# Mutating a nanobody against tetrahydropyridine dicarboxylate N-succinyltransferase

The starting design was a 113-residue nanobody modelled against 2,3,4,5-tetrahydropyridine-2,6-dicarboxylate N-succinyltransferase, sitting on the helices and loops near the enzyme's N-terminus.

Target sequence: MSLQQTIENIWDNRDLLQNEDSKKAIREVISLLDSGELRVAEPTENGWQVNEWVKKAVVMYFPIQKMETIEVGPFEFHDKIPLKRNYAEKGVRVVPHAIAREGSFVASGVILMPSYVNIGAYVDSGTMVDTWATVGSCAQIGKNVHLSGGVGIGGVLEPLQAAPVIIEDDCFIGSRCIVVEGVHVEREAVLGANVVLTASTKIIDVTGDEPVEIKGRVPARSVVIPGSYTKQYPAGEYQVPCALIIGQRKESTDKKTSLNDALRENNVAV

Starting nanobody: QVQLVESGGGLVQPGRSLRLSCAASGYISRFKFRAWYRQAPGKQRELVASIGPYGTTYYADSVKGRFTISRDNGKNTVYLQMNSLKPEDTAVYYCNVGVKIYWGQGTQVTVSS

The predicted pose of the binder on its target:
Amino acid sequence: MSLQQTIENIWDNRDLLQNEDSKKAIREVISLLDSGELRVAEPTENGWQVNEWVKKAVVMYFPIQKMETIEVGPFEFHDKIPLKRNYAEKGVRVVPHAIAREGSFVASGVILMPSYVNIGAYVDSGTMVDTWATVGSCAQIGKNVHLSGGVGIGGVLEPLQAAPVIIEDDCFIGSRCIVVEGVHVEREAVLGANVVLTASTKIIDVTGDEPVEIKGRVPARSVVIPGSYTKQYPAGEYQVPCALIIGQRKESTDKKTSLNDALRENNVAV
Amino acid sequence: QVQLVESGGGLVQPGRSLRLSCAASGYISRFKFRAWYRQAPGKQRELVASIGPYGTTYYADSVKGRFTISRDNGKNTVYLQMNSLKPEDTAVYYCNVGVKIYWGQGTQVTVSS
Repeated sequence: MSLQQTIENIWDNRDLLQNEDSKKAIREVISLLDSGELRVAEPTENGWQVNEWVKKAVVMYFPIQKMETIEVGPFEFHDKIPLKRNYAEKGVRVVPHAIAREGSFVASGVILMPSYVNIGAYVDSGTMVDTWATVGSCAQIGKNVHLSGGVGIGGVLEPLQAAPVIIEDDCFIGSRCIVVEGVHVEREAVLGANVVLTASTKIIDVTGDEPVEIKGRVPARSVVIPGSYTKQYPAGEYQVPCALIIGQRKESTDKKTSLNDALRENNVAV
Repeated sequence: QVQLVESGGGLVQPGRSLRLSCAASGYISRFKFRAWYRQAPGKQRELVASIGPYGTTYYADSVKGRFTISRDNGKNTVYLQMNSLKPEDTAVYYCNVGVKIYWGQGTQVTVSS
């Protein structure tokens, strides 16, 4: 049986969790996630593929791990999941007191300001995870992304079929943005400060002659700001938050210049 | 830039053995996961055997008991010992480092009377 077939078999026959061979297989998946050799979701020629069997292994990792106390000077933790280690060898800068859990991947050239990276998350090279940003369980963060201060990238372990949040290469995610519920932010997008995206948040493209509404996806190179729309309720008329696509970033091999131009030309607060 | 060098393929008669080798160099040698895939003409590439970071091995049902994957960490080399070869084992065999991340060029194995 392959590793995938082994994990699927344990999932369908949970009494097998007692077996050391089963625990070893689950720990192999966690080790592969930790090194980036395996991903919860990955790009393919046909789009992103979610590897549900990997999520199954992450879920089953918790019951096979023991609670342990970790002491760090005046701080104490009591948890089942170890902290990620060996950052110097990995080429990752980690500013006190940033934490990443075992089973997250953080590529060379990443900077972790005081922030949190959860199990199953993948953070690709050159990305900045700024102060108080959170990369939730299984979230996929591309290369050269900027997660500004206080950004919340939501996690997902259950339900298994739920897609993780995906932030593709070269995106800029402004201060205090919230991106949750499997929202997909395509390459080179720019989110201004305080943009909140859930699976149900309206994303309204207002760049053309008439509005175009979408949900759950920010198209490549979109420039997005917070907005609102009027909604009628039995109790009256109210303003409901949404996101507005107000422009597009120019295609360019000079990613820094195209970002700076988009921010300036669209008057985007970050 | 990283190279995967496969060797050991060839033409053999049914019931004979071959040993495939795959040496990894450079950056990808830091990856611990190793696998062999194969692709017969007109078919999809399929996993044959893998060995994980802790040495746990996995085999396709079609090769279980006949093939053995092993590795030499000192040489960054993975091996596939293929015993009791059958005509249905005829394929191009590919070395894989990382779970489907890095691939060798492939080596032809032909099992024919």

Numbering is sequential along each chain, with no antibody scheme applied. All structures and binding outcomes here were computed, and none was measured.

CDR2 lay along a target helix, with Tyr54 against target Lys24, Arg27, Glu28 and Ser31, while Tyr58 and Tyr59 met the target's N-terminus. CDR1 and CDR3 converged on target Glu37 in the loop after that helix. Binder Phe33, Pro53 and Val99 gathered around target Leu32.

Each mutant was compared with its parent, the best design up to that point.

## G52K

G52K was predicted to be deleterious. Gly52 in CDR2 had only grazed target Glu28, and with lysine there the complex could not be modelled confidently. A nearby acid might seem to invite a positive charge, but there may have been no room for a side chain.

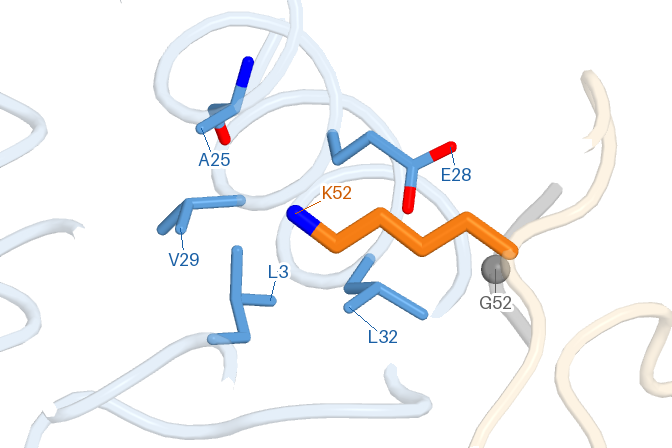
G52K overlaid on the parent's pose, with the old residue in gray, the new one in orange and target Leu3, Ala25, Glu28, Val29 and Leu32 in blue. The close-ups each come from a single predicted structure, whose polar contacts are dashed; some don't hold up in repeat predictions, and the text doesn't count them.

## G52Q

With G52Q, predicted binding was also weaker. Again no reliable pose emerged to replace glycine's light touch on target Glu28. Glutamine is uncharged, so size or backbone geometry seemed a likelier problem than charge.

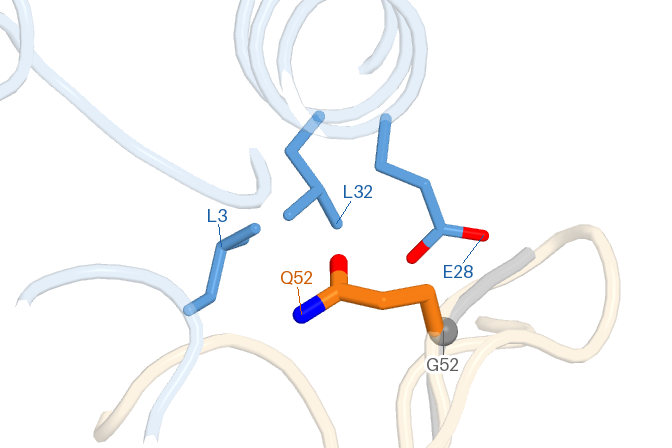
G52Q overlaid on the parent's pose, near target Leu3, Glu28 and Leu32.

## V99L

V99L gave a better predicted binder and became the parent. Leucine at this CDR3 position kept valine's contacts with target Leu32, Glu37 and Leu38, though it lost the main-chain hydrogen bond with Glu37.

Elsewhere, binder Arg30 gained a hydrogen bond to the backbone of target Ser35 and contact with Phe105. Binder Pro53 reached target Glu28, while Tyr58 left target Leu3. The longer hydrophobic side chain may have suited the leucine patch, but the gain could also have come from this wider resettling.

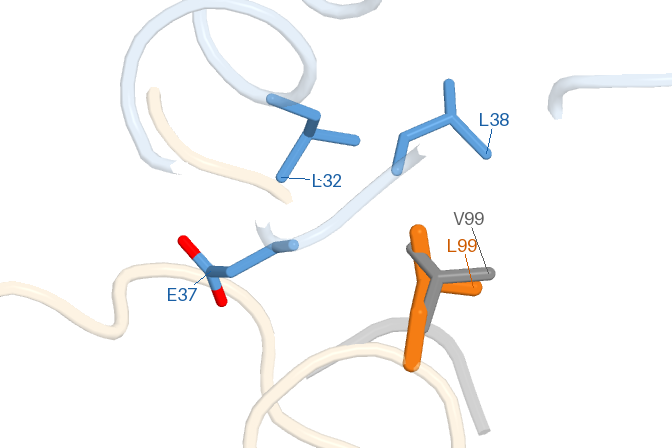
V99L beside target Leu32, Glu37 and Leu38.

## G98R

The predicted effect of G98R was strongly negative. Gly98 in CDR3 had scarcely met target Glu37, and the arginine mutant had no trustworthy pose. A bulky residue here may have crowded the loops gathered around that glutamate, outweighing any charge attraction.

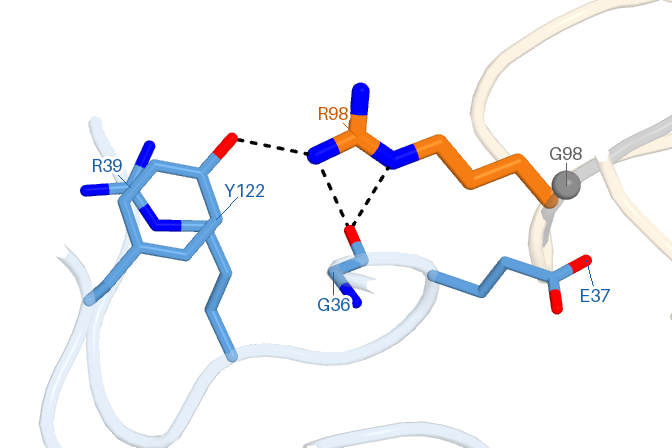
G98R with target Gly36, Glu37, Arg39 and Tyr122.

## F31I

F31I scored far below the parent. Phe31 in CDR1 had rested against target Glu37, whereas the isoleucine mutant could not be placed with confidence. Hydrophobicity alone was apparently insufficient, perhaps because a flat ring covers the glutamate's carbon chain better than a branched side chain does.

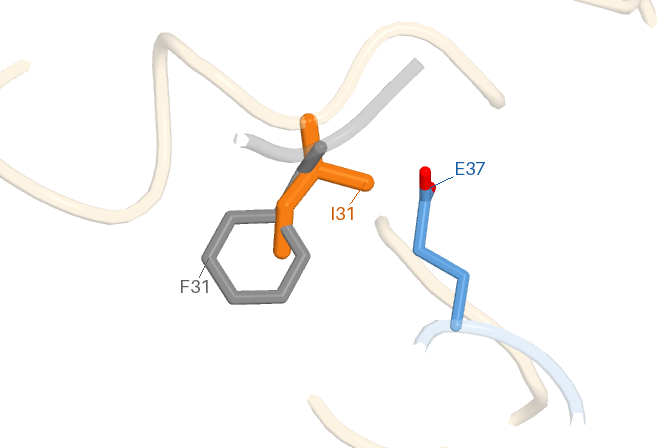
F31I overlaid on the parent's pose, beside target Glu37.

## Y54L

Y54L was predicted to be beneficial and was carried forward. Like tyrosine, leucine lay against target Lys24, Arg27 and Glu28 and hydrogen-bonded through its backbone to Lys24 and Glu28, but it no longer reached Ser31. Binder Thr56 picked up packing against target Glu28 as Pro53 gave it up.

These charged target residues have nonpolar stems, which a compact hydrophobic side chain may have fitted more comfortably.

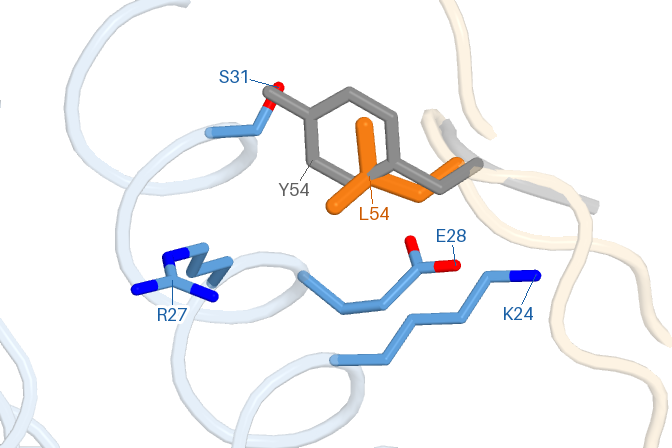
Y54L against target Lys24, Arg27, Glu28 and Ser31.

## F31Y/P53V

Predicted binding was much weaker with F31Y/P53V. In the parent, Phe31 had contacted target Glu37, and Pro53 in CDR2 had sat on target Ser31 and Leu32. The mutant yielded no dependable pose. Either the added hydroxyl or the loss of proline's rigidity could have been responsible, and the pair did not separate them.

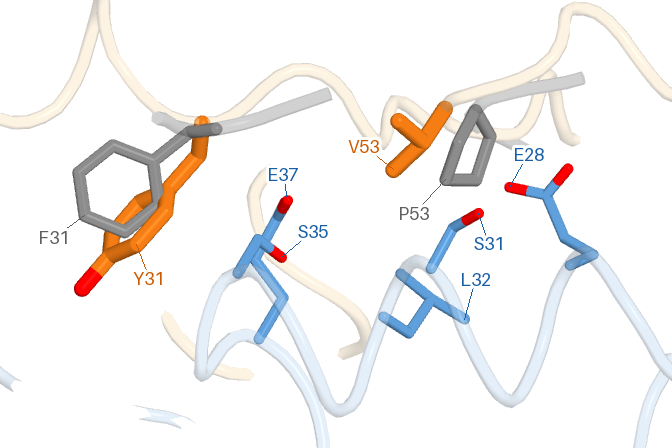
F31Y/P53V with target Glu28, Ser31, Leu32, Ser35 and Glu37.

## G52N

G52N made a far poorer predicted binder. Even the fairly short asparagine left the binding mode uncertain, adding to the suspicion that the gap between binder Gly52 and target Glu28 was not usable space.

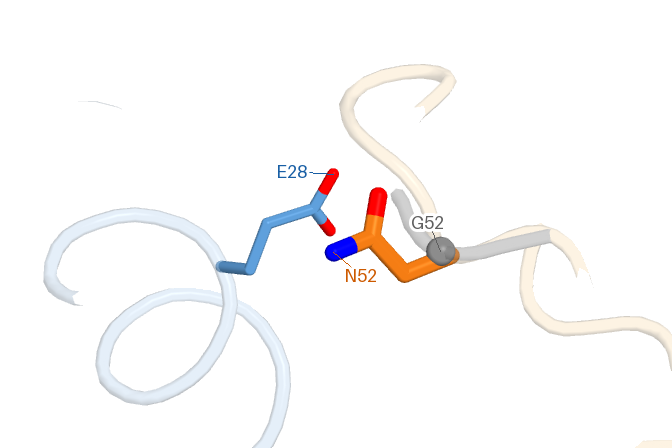
G52N overlaid on the parent's pose, next to target Glu28.

## F33L

F33L was predicted to be strongly deleterious. This CDR1 position kept its backbone hydrogen bond to target Glu37 but lost its packing against target Leu32, and renewed contact between binder Pro53 and target Glu28 did not compensate. Leucine was probably too short to cover the hydrophobic spot that the ring had reached.

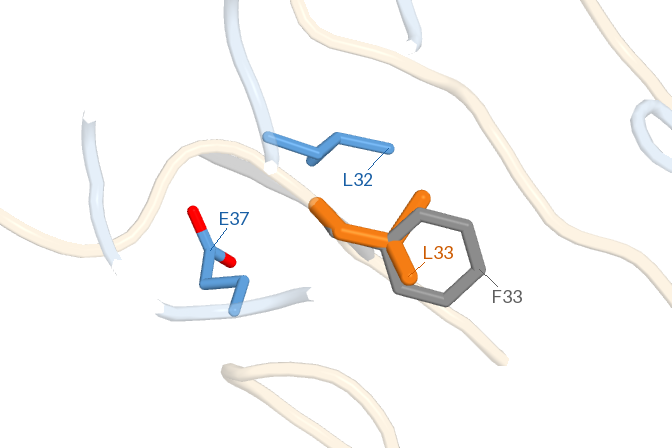
F33L with target Leu32 and Glu37.

## L54Q

L54Q scored well below the parent, a large predicted loss. Glutamine still lay against target Lys24, Arg27 and Glu28 and added a hydrogen bond to Ser31, though the backbone bond to Lys24 disappeared. Binder Arg30 also gained a bond to the backbone of target Gly36.

The contacts alone did not explain so large a drop. With tyrosine and leucine both doing better, nonpolar coverage probably mattered more here than new hydrogen bonds, which must compete with water.

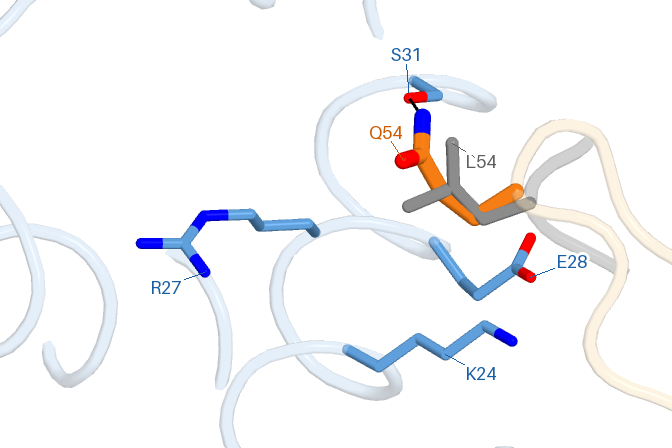
L54Q against target Lys24, Arg27, Glu28 and Ser31.

## R30L/Y58N

For R30L/Y58N, the predicted effect was sharply negative. Arg30 in CDR1 had bonded to the backbone of target Ser35 and leaned on Ser35 and Phe105, while Tyr58 in CDR2 had covered target Met1 and Ser2. No convincing pose remained. Leucine cannot make arginine's side-chain hydrogen bond and asparagine offers less surface than tyrosine, so either could have hurt.

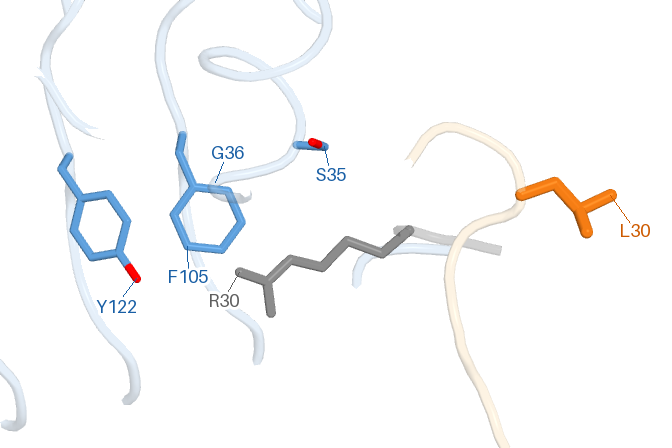
R30L from R30L/Y58N, overlaid on the parent's pose near target Ser35, Gly36, Phe105 and Tyr122.

## F33Q

F33Q greatly weakened predicted binding. Phe33 had packed against target Leu32 and bonded through its backbone to Glu37, but the glutamine mutant could not be docked reliably. Together with F33L, this suggested that target Leu32 needed a large nonpolar partner.

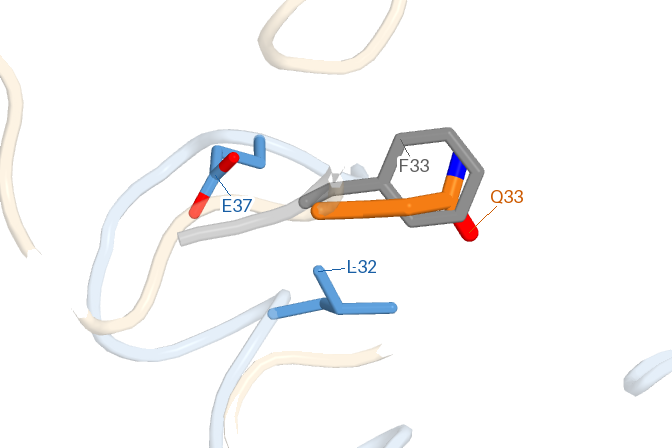
F33Q overlaid on the parent's pose, with target Leu32 and Glu37.

## G52T

G52T was a much poorer predicted binder. Unlike glycine, threonine both packed against target Glu28 and hydrogen-bonded to it. However, binder Gly55 and Thr56 lost their backbone hydrogen bonds to that glutamate, and Thr56 lost its packing there too. The new side chain appeared to displace a better arrangement, in which the CDR2 backbone itself held the carboxylate.

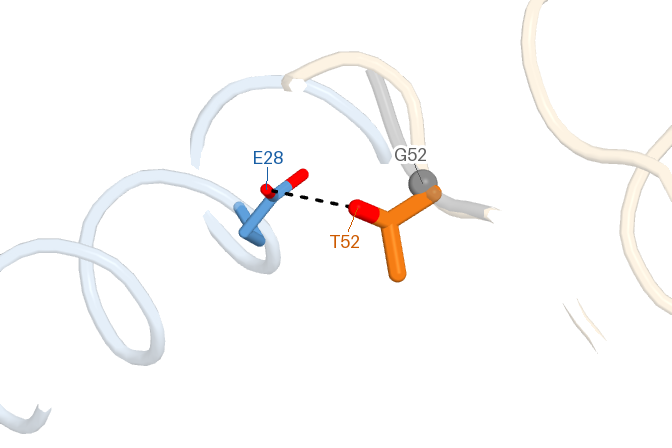
G52T beside target Glu28.

## L99Y/I101L

L99Y/I101L was predicted to be strongly beneficial and became the parent. In CDR3, Leu99 had lain against target Glu37 and Leu38. Tyr99 kept Leu38, reached target Trp53 and restored the main-chain hydrogen bond with Glu37. Leu101 packed against Glu37, where isoleucine had by then only brushed Gly36 and Glu37.

Binder Tyr59 regained its main-chain bond with target Met1, and framework Leu47 met target Ser2. Binder Leu54 gained target Ser31 but lost Lys24. Extending an aromatic ring toward the tryptophan was a plausible source of the gain, although neither mutation was tested alone.

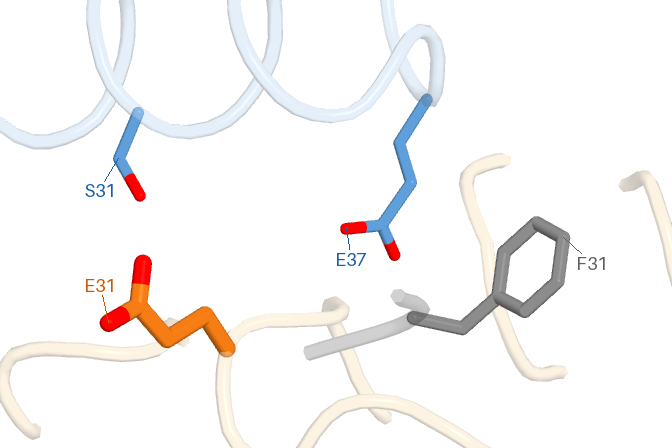

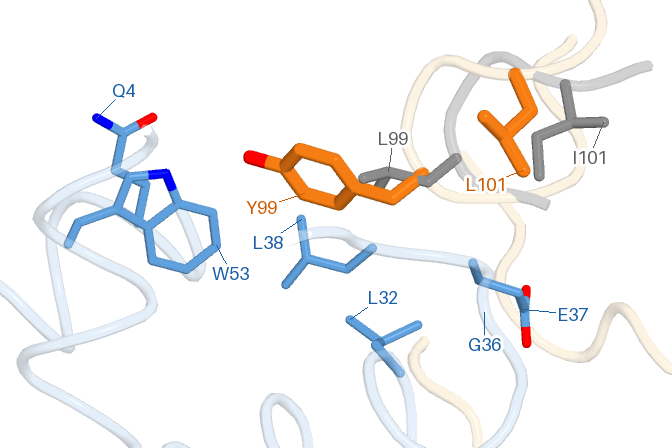

L99Y/I101L with target Gln4, Leu32, Gly36, Glu37, Leu38 and Trp53.

## G52F/Y59F

G52F/Y59F scored below the parent. Phe52 reached target Leu3, Glu28 and Leu32, much more than glycine had, but Phe59 made no steady contact where Tyr59 had bonded to the backbone of target Met1.

Binder Phe33 lost target Leu32, Arg30 lost packing on Ser35, and Leu47 left Ser2. New hydrogen bonds from binder Leu54 to target Lys24 and from Tyr58 to Thr6, plus Tyr99 touching Leu32, did not make up for it. The new ring may have competed with Phe33, but Y59F could also have contributed.

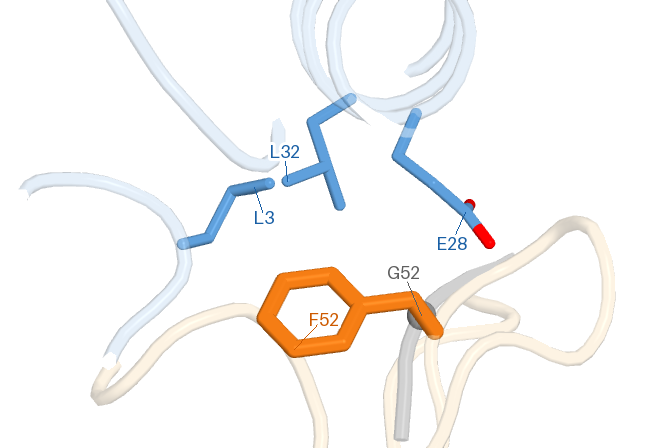
G52F from G52F/Y59F, among target Leu3, Glu28 and Leu32.

## What the predictions favor

The best design carried Y54L/L99Y/I101L on the V99L parent, amounting to Y54L/V99Y/I101L relative to the start. Its predicted binding was far stronger than the starting design's, and its interface was modelled with confidence.

Final nanobody: QVQLVESGGGLVQPGRSLRLSCAASGYISRFKFRAWYRQAPGKQRELVASIGPLGTTYYADSVKGRFTISRDNGKNTVYLQMNSLKPEDTAVYYCNVGYKLYWGQGTQVTVSS

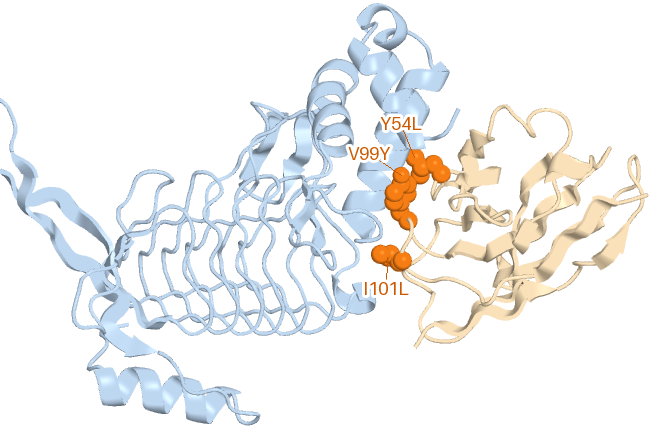
The final complex, with the target in pale blue, the binder in pale orange and side chains that differ from the start as orange spheres.

The predictions favor holding the target's two central glutamates largely with binder backbone: Glu28 through Leu54, Gly55 and Thr56, and Glu37 through Lys32, Phe33 and Tyr99. Around them, they favor phenylalanine at 31 against target Glu37, phenylalanine at 33 against Leu32, and leucine at 54 along the helix. In CDR3, they favor Tyr99, reaching target Leu38 and Trp53, paired with Leu101 beside Glu37.

Binder Arg30 at target Ser35 and Phe105, Pro53 at Ser31 and Leu32, and Tyr58 and Tyr59 at the N-terminus look worth keeping, though each was changed only in a pair.

The predictions argue against replacing binder Gly52, putting arginine at 98, removing the rings at 31 or 33, or making 54 polar. Positive charges placed near the glutamates did not help, and neither did a side-chain hydrogen bond that came at the expense of backbone ones.